Stepwise changes to a minibinder against a bacterial general stress protein

The target is a bacterial general stress protein, or possibly one domain of it: MDSINRNQPEDNRRDLSATDATARIRDMSDDAGSCFFCTTPLPGSDTGGTRPMSIKQADDTGALWFLSAADSHKNAEIEADPNVRLFLQASKHAGFLVLDGHATISRDRDRIEALWSPVMKTWFTEGKDDPRITVIRVQPVAGYYWDNKHGDFVAATKMAIGAAIGKTLDDSIEGTVAP

The starting minibinder is: EEEEEEEEQEELKEKFKEFMFSNIAFLSRSPSPGFISLLPRVLPIFRRAQTMSVKEVARLFELGF

In silico complex, binder last:
């Protein structure tokens, strides 16, 4: 058993309702600002399906929003397999959030305008109307959180995200996060 | 205007460095297989970024590959 510390198992297995999980995702995403965004790589890819990305918004449904170029490796990988995994660090507690999610790509104009920042004109030279701009929405379906308490790690907190968060995820979180 | 964009690019590069150092430090100390398996994926990104321009690093951090 690779649990870091089992002296507080009830704290380590705290389940969150969908509303509480959404609030936790938003808080940790705002704190982190960025994540590692992991896709299933396509054959011939040299990215390994992993890259840093800025989290442009975490909304009230728990979805995370990103801007992305239509011709990027990640967009092609998401089109082939929309299952993604995000890793982000909540610096306040040296904690780590892992999210499994479902990604969708769109060109919603209201969303593009909401997520746009001036620096993006450096790469999207036609501004907000650049045809290469896409929006990626990641809806979390499962996740867990690590918090550092005994130097490196403190506890795992299960997050109930969507329909699938059950006892198996609880066991995974406890078994994977403890040294 | 152009100077403002360059300042934002420099800020993004500094945030990228902080982000990468913090995450690499955390992952390097983690015995968890799930977190340890991420480390070999992120170290090459950090090494690759060492030879990139400020504009390229800012793009990488903001938009990814």
């Amino acid at each position: 058993m690779d649990s870091i510390n089992r002296n507080q198992p009830e704290d380590n297995r705290r389940d969150l309702s969908a509303t509480d999980a959404t609030a936790r995702i938003r808080d940790m995403s705002d704190d982190a600002g960025s994540c590692f965004f992991c896709t299933t790589p396509l054959p011939g890819s040299d990215t390994g399906g992993t890259r840093p990305m800025s989290i442009k918004q975490a909304d009230d449904t728990g979805a995370l929003w990103f801007l992305s170029a239509a011709d990027s490796h990640k967009n092609a990988e998401i089109e082939a397999d929309p299952n993604v995994r995000l890793f982000l660090q909540a610096s306040k507690h040296a904690g780590f959030l892992v999210l499994d999610g479902h990604a969708t790509i769109s060109r919603d104009r209201d969303r593009i305008e909401a997520l746009w920042s001036p620096v993006m004109k450096t790469w999207f030279t036609e501004g907000k109307d650049d045809p290469r701009i896409t929006v990626i929405r990641v809806q979390p379906v499962a996740g867990y959180y690590w918090d550092n308490k005994h130097g490196d790690f403190v506890a795992a907190t299960k997050m109930a995200i969507g329909a699938a968060i059950g006892k198996t995820l609880d066991d995974s979180i406890e078994g994977t996060v403890a040294p | 205007e152009e100077e403002e964009e360059e300042e934002e690019q420099e800020e993004l590069k500094e945030k990228f460095k902080e982000f990468m150092f913090s995450n690499i430090a955390f992952l390097s100390r983690s015995p968890s297989p799930g977190f340890i398996s991420l480390l070999p994926r992120v170290l090459p990104i950090f090494r690759r970024a060492q030879t990139m321009s400020v504009k390229e690093v800012a793009r990488l951090f903001e938009l990814g590959f």

All structures and effects on binding described here come from computation, not from measurement.

The first step puts aspartate in place of Ser32, a binder loop residue with no steady hold on the target. The swap is predicted to have a neutral influence on binding. Asp32 hydrogen-bonds to the target's Tyr144, perhaps gaining no more than it gives up in hydration. The starting design remains the baseline.

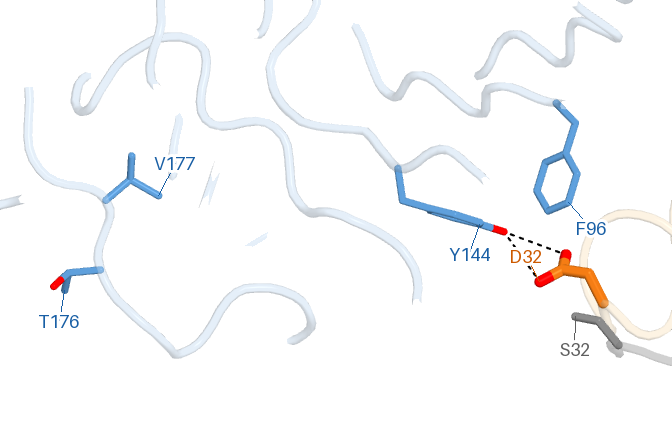
Aspartate in place of Ser32 near the target's Phe96 and Tyr144, with the old side chain gray, the new one orange and target residues blue. These views use one predicted model apiece and draw its polar contacts as dashes; the text goes by what most predictions agree on, which may be fewer bonds.

Next comes leucine in place of Phe35, which lies in the binder's second helix against the target's Phe96, Val98, Tyr144 and Trp146. The prediction flags a possible affinity gain. Leu35 meets Phe87, Phe96 and Trp146, and may fit among these rings more easily than a rigid phenyl group does. This design becomes the baseline.

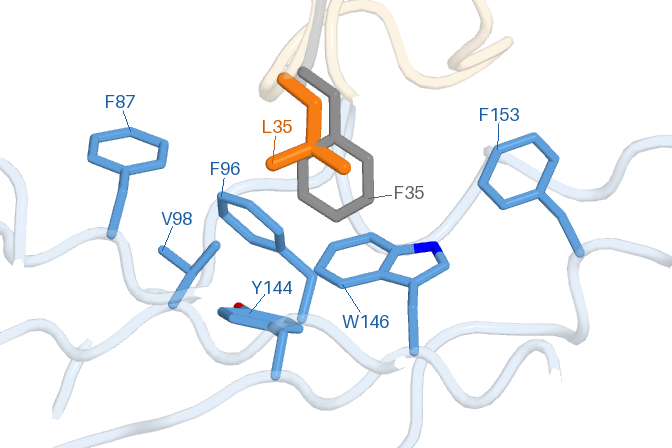
Leucine in place of Phe35, with the target's Phe87, Phe96 and Trp146.

Glycine in place of Leu35 then removes the side chain touching those same rings. Predicted binding deteriorates against the baseline. Gly35 makes no lasting contact, although the binder's Pro33 now reaches Trp146. Glycine probably leaves the aromatic patch poorly covered and may loosen the helix, so leucine stays.

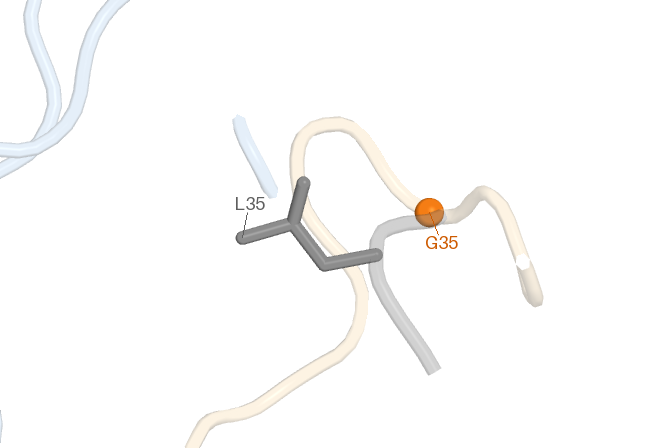
Glycine in place of Leu35, with the old binder laid onto the new pose.

Farther along the second helix, alanine goes in place of Ile45, which rests on the target's Thr50 and Pro52. The variant is predicted to bind far worse. No reliable bound arrangement emerges, so there are no new contacts to read. A methyl group is plausibly too small to support packing here, and isoleucine is kept.

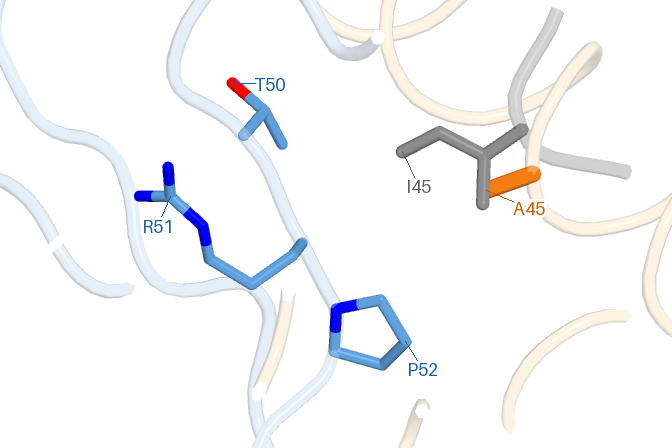
Alanine in place of Ile45, with the target's Thr50, Arg51 and Pro52.

In the binder's first helix, Asn23 touches the target's Phe36. Introduce tyrosine in place of Asn23 and the computed result is a decline in binding. Tyr23 spreads across Phe36, Phe87, Leu88, Gln89 and Phe96, with hydrogen bonds to Phe87 and Gln89. These richer contacts do not explain the loss, and the swap is dropped.

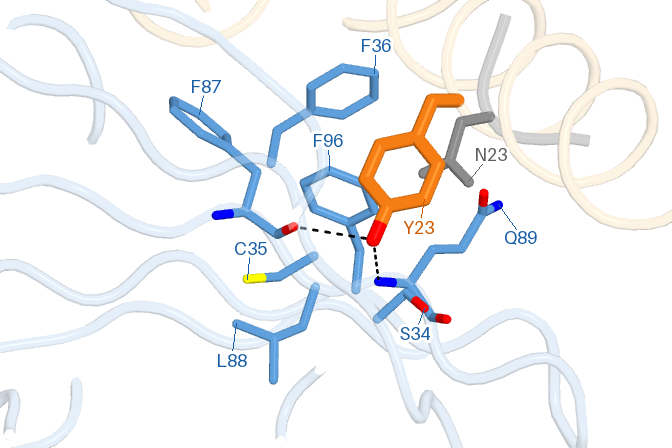
Tyrosine in place of Asn23, with the target's Phe36, Phe87, Gln89 and Phe96.

The next swap is leucine in place of Gln9, a first-helix residue that only grazes the target's Thr122. It is predicted to favor binding. Leu9 lies against Trp123 in a target helix, while the binder's Glu62 loses its hydrogen bond to Ser54. Covering the indole ring with a nonpolar side chain likely outweighs that loss. Leu9 joins Leu35 in the baseline.

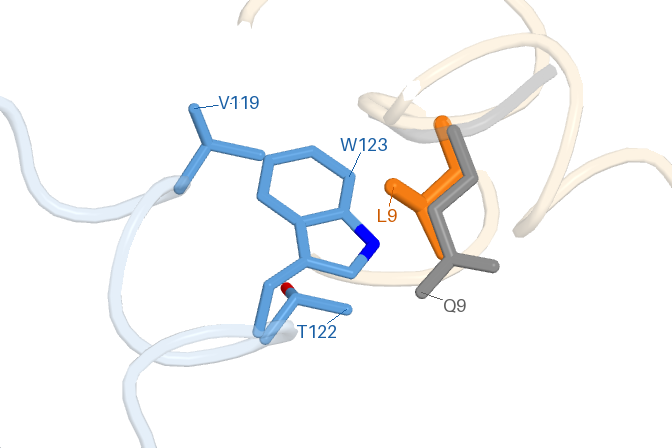
Leucine in place of Gln9, with the target's Val119, Thr122 and Trp123.

Phenylalanine in place of Arg41 alters a second-helix residue that leans on the target's Thr50. The prediction suggests no effect on affinity. Phe41 keeps that contact and adds Gly48, but these small residues probably offer a ring little surface to bury. The baseline is unchanged.

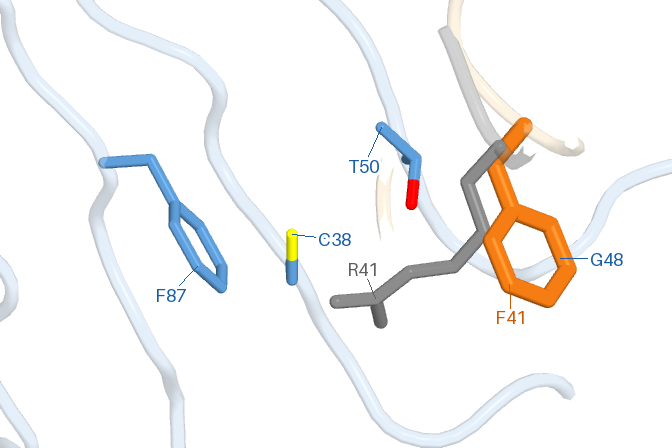
Phenylalanine in place of Arg41, with the target's Gly48 and Thr50.

Glutamine then goes in place of Phe19, whose ring extends from the first helix over the target strand bearing Ser34, Cys35 and Phe36. Predicted binding deteriorates sharply. Gln19 merely brushes Ala32 and Ser34, although the binder's Phe61 and Glu62 gain hydrogen bonds to Ser54. A flexible amide apparently cannot replace the ring's broad nonpolar face, and Phe19 stays.

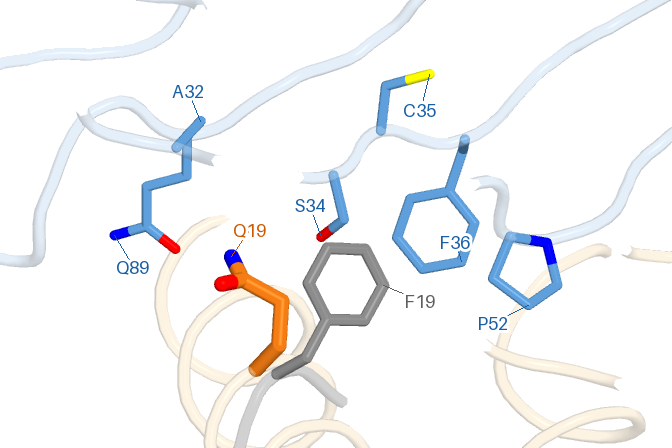
Glutamine in place of Phe19, with the target's Ala32, Ser34, Cys35 and Phe36.

Tryptophan in place of Phe26 enlarges a first-helix ring that touches the target's Phe96 and Asn148. The variant is expected to bind about as well. Trp26 meets Gln89, Gly95, Phe96 and Phe153; elsewhere, the binder's Phe19 reaches Pro52 and its Phe61 backbone bonds to Ser54. Either ring seems to cover Phe96 adequately, and the baseline stands.

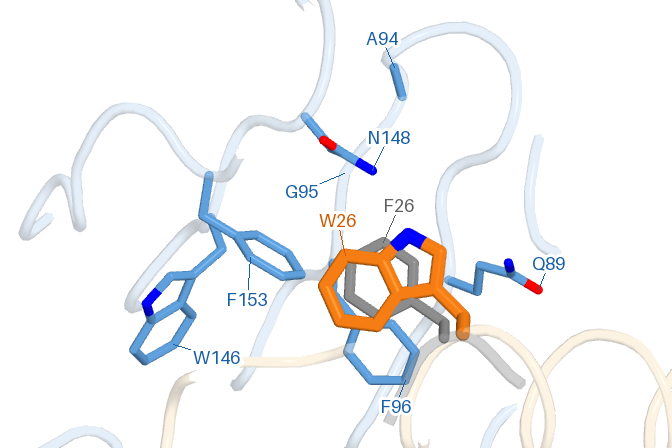
Tryptophan in place of Phe26, with the target's Gln89, Gly95, Phe96 and Phe153.

In the binder's third helix, Ala58 sits against the target's Trp123. Put methionine in place of Ala58 and a steep decline in binding is predicted. Met58 still touches Trp123 and bonds to it through the backbone, and the binder's Phe16 and Ser22 gain contacts. However, Leu9 leaves Trp123, Ile45 leaves Thr50 and Leu60 leaves Pro52. The longer side chain probably pries the binder out of position, so alanine is retained.

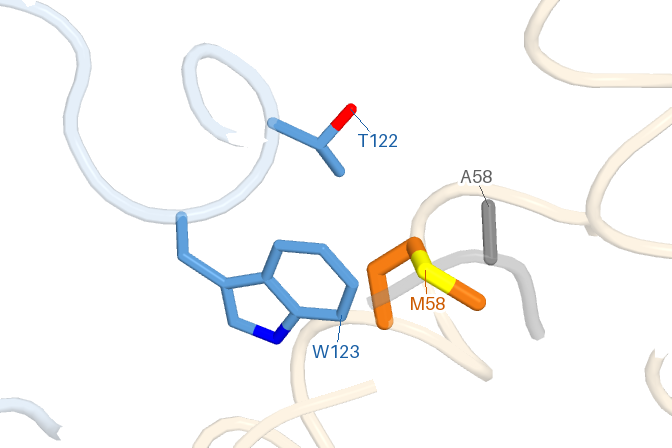
Methionine in place of Ala58, with the old binder laid onto the new pose beside the target's Thr122 and Trp123.

Leucine in place of Ile45 revisits the binder's contact with the target's Thr50 and Pro52. Its predicted influence on binding is neutral. Leu45 only skims Thr50, Arg51 and Pro52, while the binder's Phe19 gains Pro52 and its Phe26 loses Asn148. Set beside the alanine result, this suggests that bulk matters more than exact branching. Isoleucine remains.

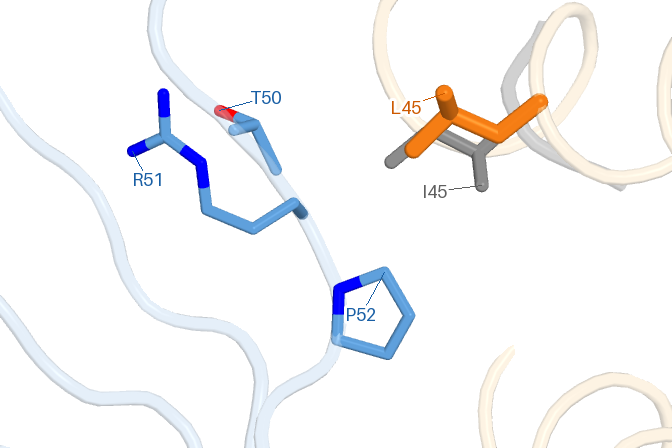
Leucine in place of Ile45, with the target's Thr50, Arg51 and Pro52.

Serine then goes in place of Gly34, a second-helix residue in faint contact with the target's Phe87. The prediction points to unchanged affinity. Ser34 is just as loosely engaged, so its hydroxyl apparently finds nothing to do. The swap is not kept.

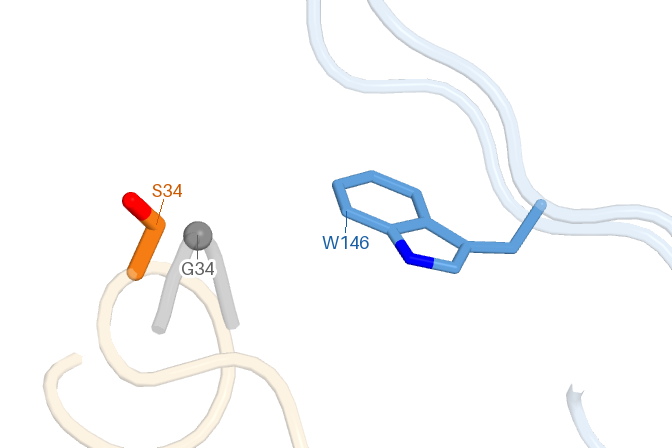
Serine in place of Gly34, near the target's Trp146.

One step combines leucine in place of Phe19, over the target's Ser34, Cys35 and Phe36, with tyrosine in place of Phe61, which touches Ser34 from the third helix. Predicted binding falls below the baseline. Leu19 keeps Ser34 and Phe36 but misses Cys35; Tyr61 keeps Ser34 and forms a backbone hydrogen bond with Ser54. The binder's Asn23 also bonds to Gln89, and its Leu38 leaves Phe36. Reduced coverage at position 19 would agree with the glutamine result, but neither swap can be singled out, and both are dropped.

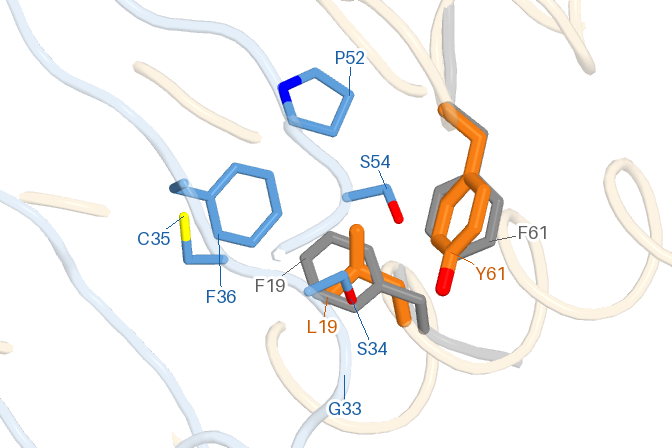
Leucine in place of Phe19 and tyrosine in place of Phe61, with the target's Ser34, Cys35, Phe36 and Ser54.

Another pair is histidine in place of Leu38 and asparagine in place of Phe65. Leu38, in the second helix, touches the target's Phe36 and Phe87, while the terminal Phe65 lies on Thr47 and Arg51 and bonds to Lys74 through its backbone. The variant is predicted to bind better. His38 keeps both aromatic partners, and Asn65 hydrogen-bonds to Arg51 and, backbone to backbone, to His73 and Lys74. The binder's Asn23 gains hydrogen bonds to Gln89, and its Phe19 reaches Pro52. An amide may suit the polar surroundings of the chain end, though the credit cannot be divided. Both swaps enter the baseline.

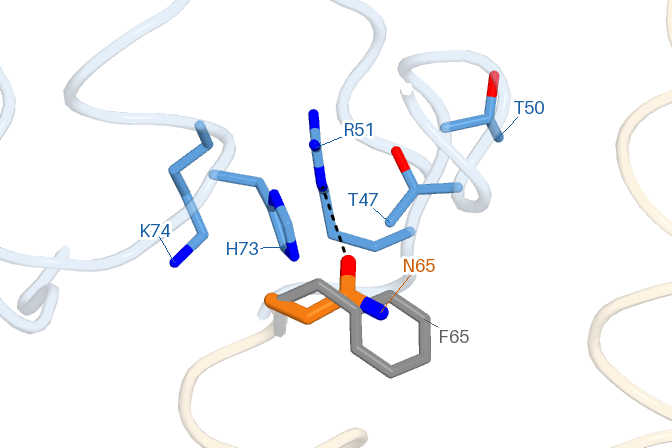
Asparagine in place of Phe65, with the target's Thr47, Arg51, His73 and Lys74.

The binder's Glu62, in the third helix, forms a salt bridge with the target's Lys56 and touches Trp123. With leucine in place of Glu62, no shift in binding is predicted. Leu62 lies against Met120 and Trp123, while the binder's Leu9 loses touch with Thr122. Nonpolar packing may roughly repay the lost charge pair. Glutamate stays.

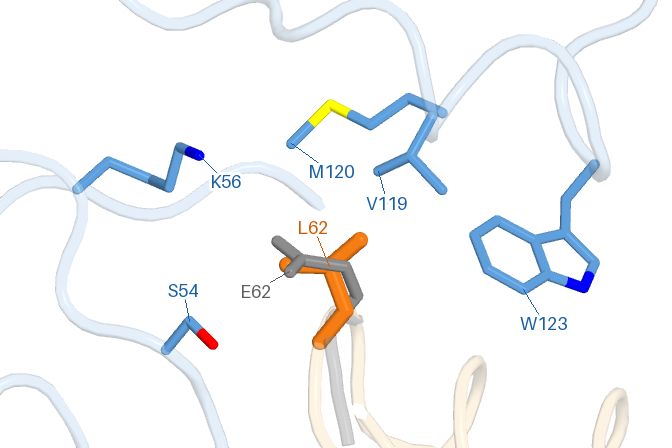
Leucine in place of Glu62, with the target's Lys56, Met120 and Trp123.

Aspartate in place of Ser32 returns, now with threonine in place of Val54 in the third helix; neither original residue steadily touches the target. Together they are predicted to disfavor binding. Asp32 meets the target's Trp146, Thr54 makes no stable contact, and the binder's Val42 reaches Phe87, but Asn23 loses its hold on Gln89. That loss may contribute. Aspartate alone was neutral on a different baseline, which is not enough to blame threonine. Neither is kept.

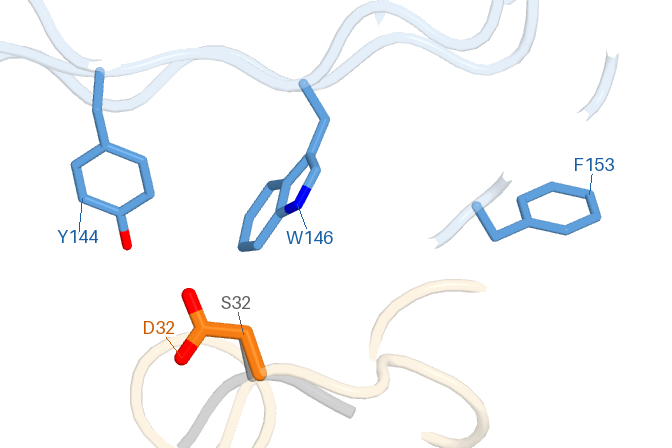
Aspartate in place of Ser32, with the target's Tyr144, Trp146 and Phe153.

Tryptophan in place of Phe26 is tried again, on a baseline where the binder's phenyl ring touches the target's Gln89 and Phe96. The prediction again suggests no change in affinity. Trp26 keeps both partners and adds Trp146, but the extra surface seems dispensable, and phenylalanine remains.

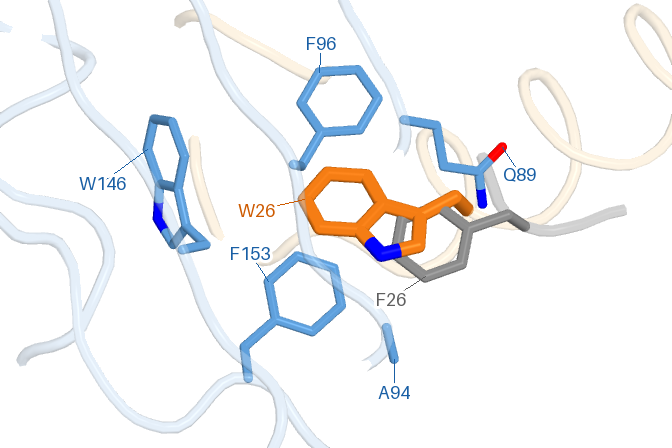
Tryptophan in place of Phe26, with the target's Gln89, Phe96 and Trp146.

The best design overall carries Leu9, Leu35, His38 and Asn65. It is predicted to bind far better than the starting design, with a confidently modelled interface, and its sequence is: EEEEEEEELEELKEKFKEFMFSNIAFLSRSPSPGLISHLPRVLPIFRRAQTMSVKEVARLFELGN

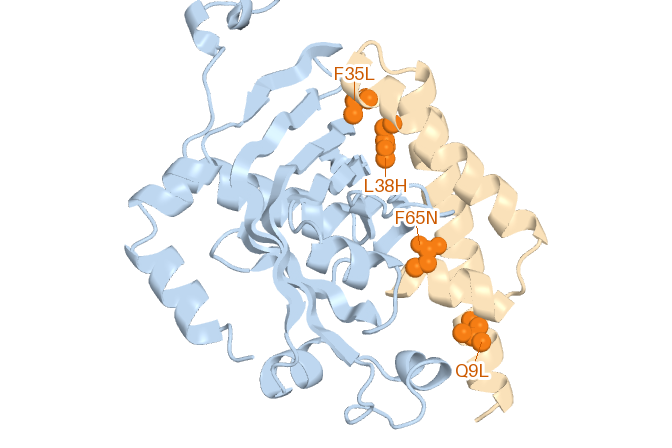
The final complex, with the target pale blue, the binder pale orange and the side chains that differ from the start as orange spheres.

For this target, the predictions favor nonpolar coverage of two regions. On the target's strands, they favor phenylalanine at binder position 19 over Ser34 to Phe36, leucine at 35 among Phe87, Phe96 and Phe153, and isoleucine or leucine at 45 beside Thr50 and Pro52. Either phenylalanine or tryptophan serves at 26 against Phe96. Around the target's helical Trp123, they favor leucine at 9 and a small alanine at 58, with the untested Leu63 also packing there and either glutamate or leucine tolerated at 62.

Polar contacts complete the favored design, with the binder's Asn23 bonding to Gln89 and its Asn65 to Arg51, His73 and Lys74, although Asn65 is supported only in combination with His38. The predictions argue against glutamine at 19, stripping down the side chain at 35 or 45, tyrosine at 23 and methionine at 58. Added contacts alone are a poor guide, since the larger side chains tried at 23, 26 and 41 all touch more of the target without improving predicted binding.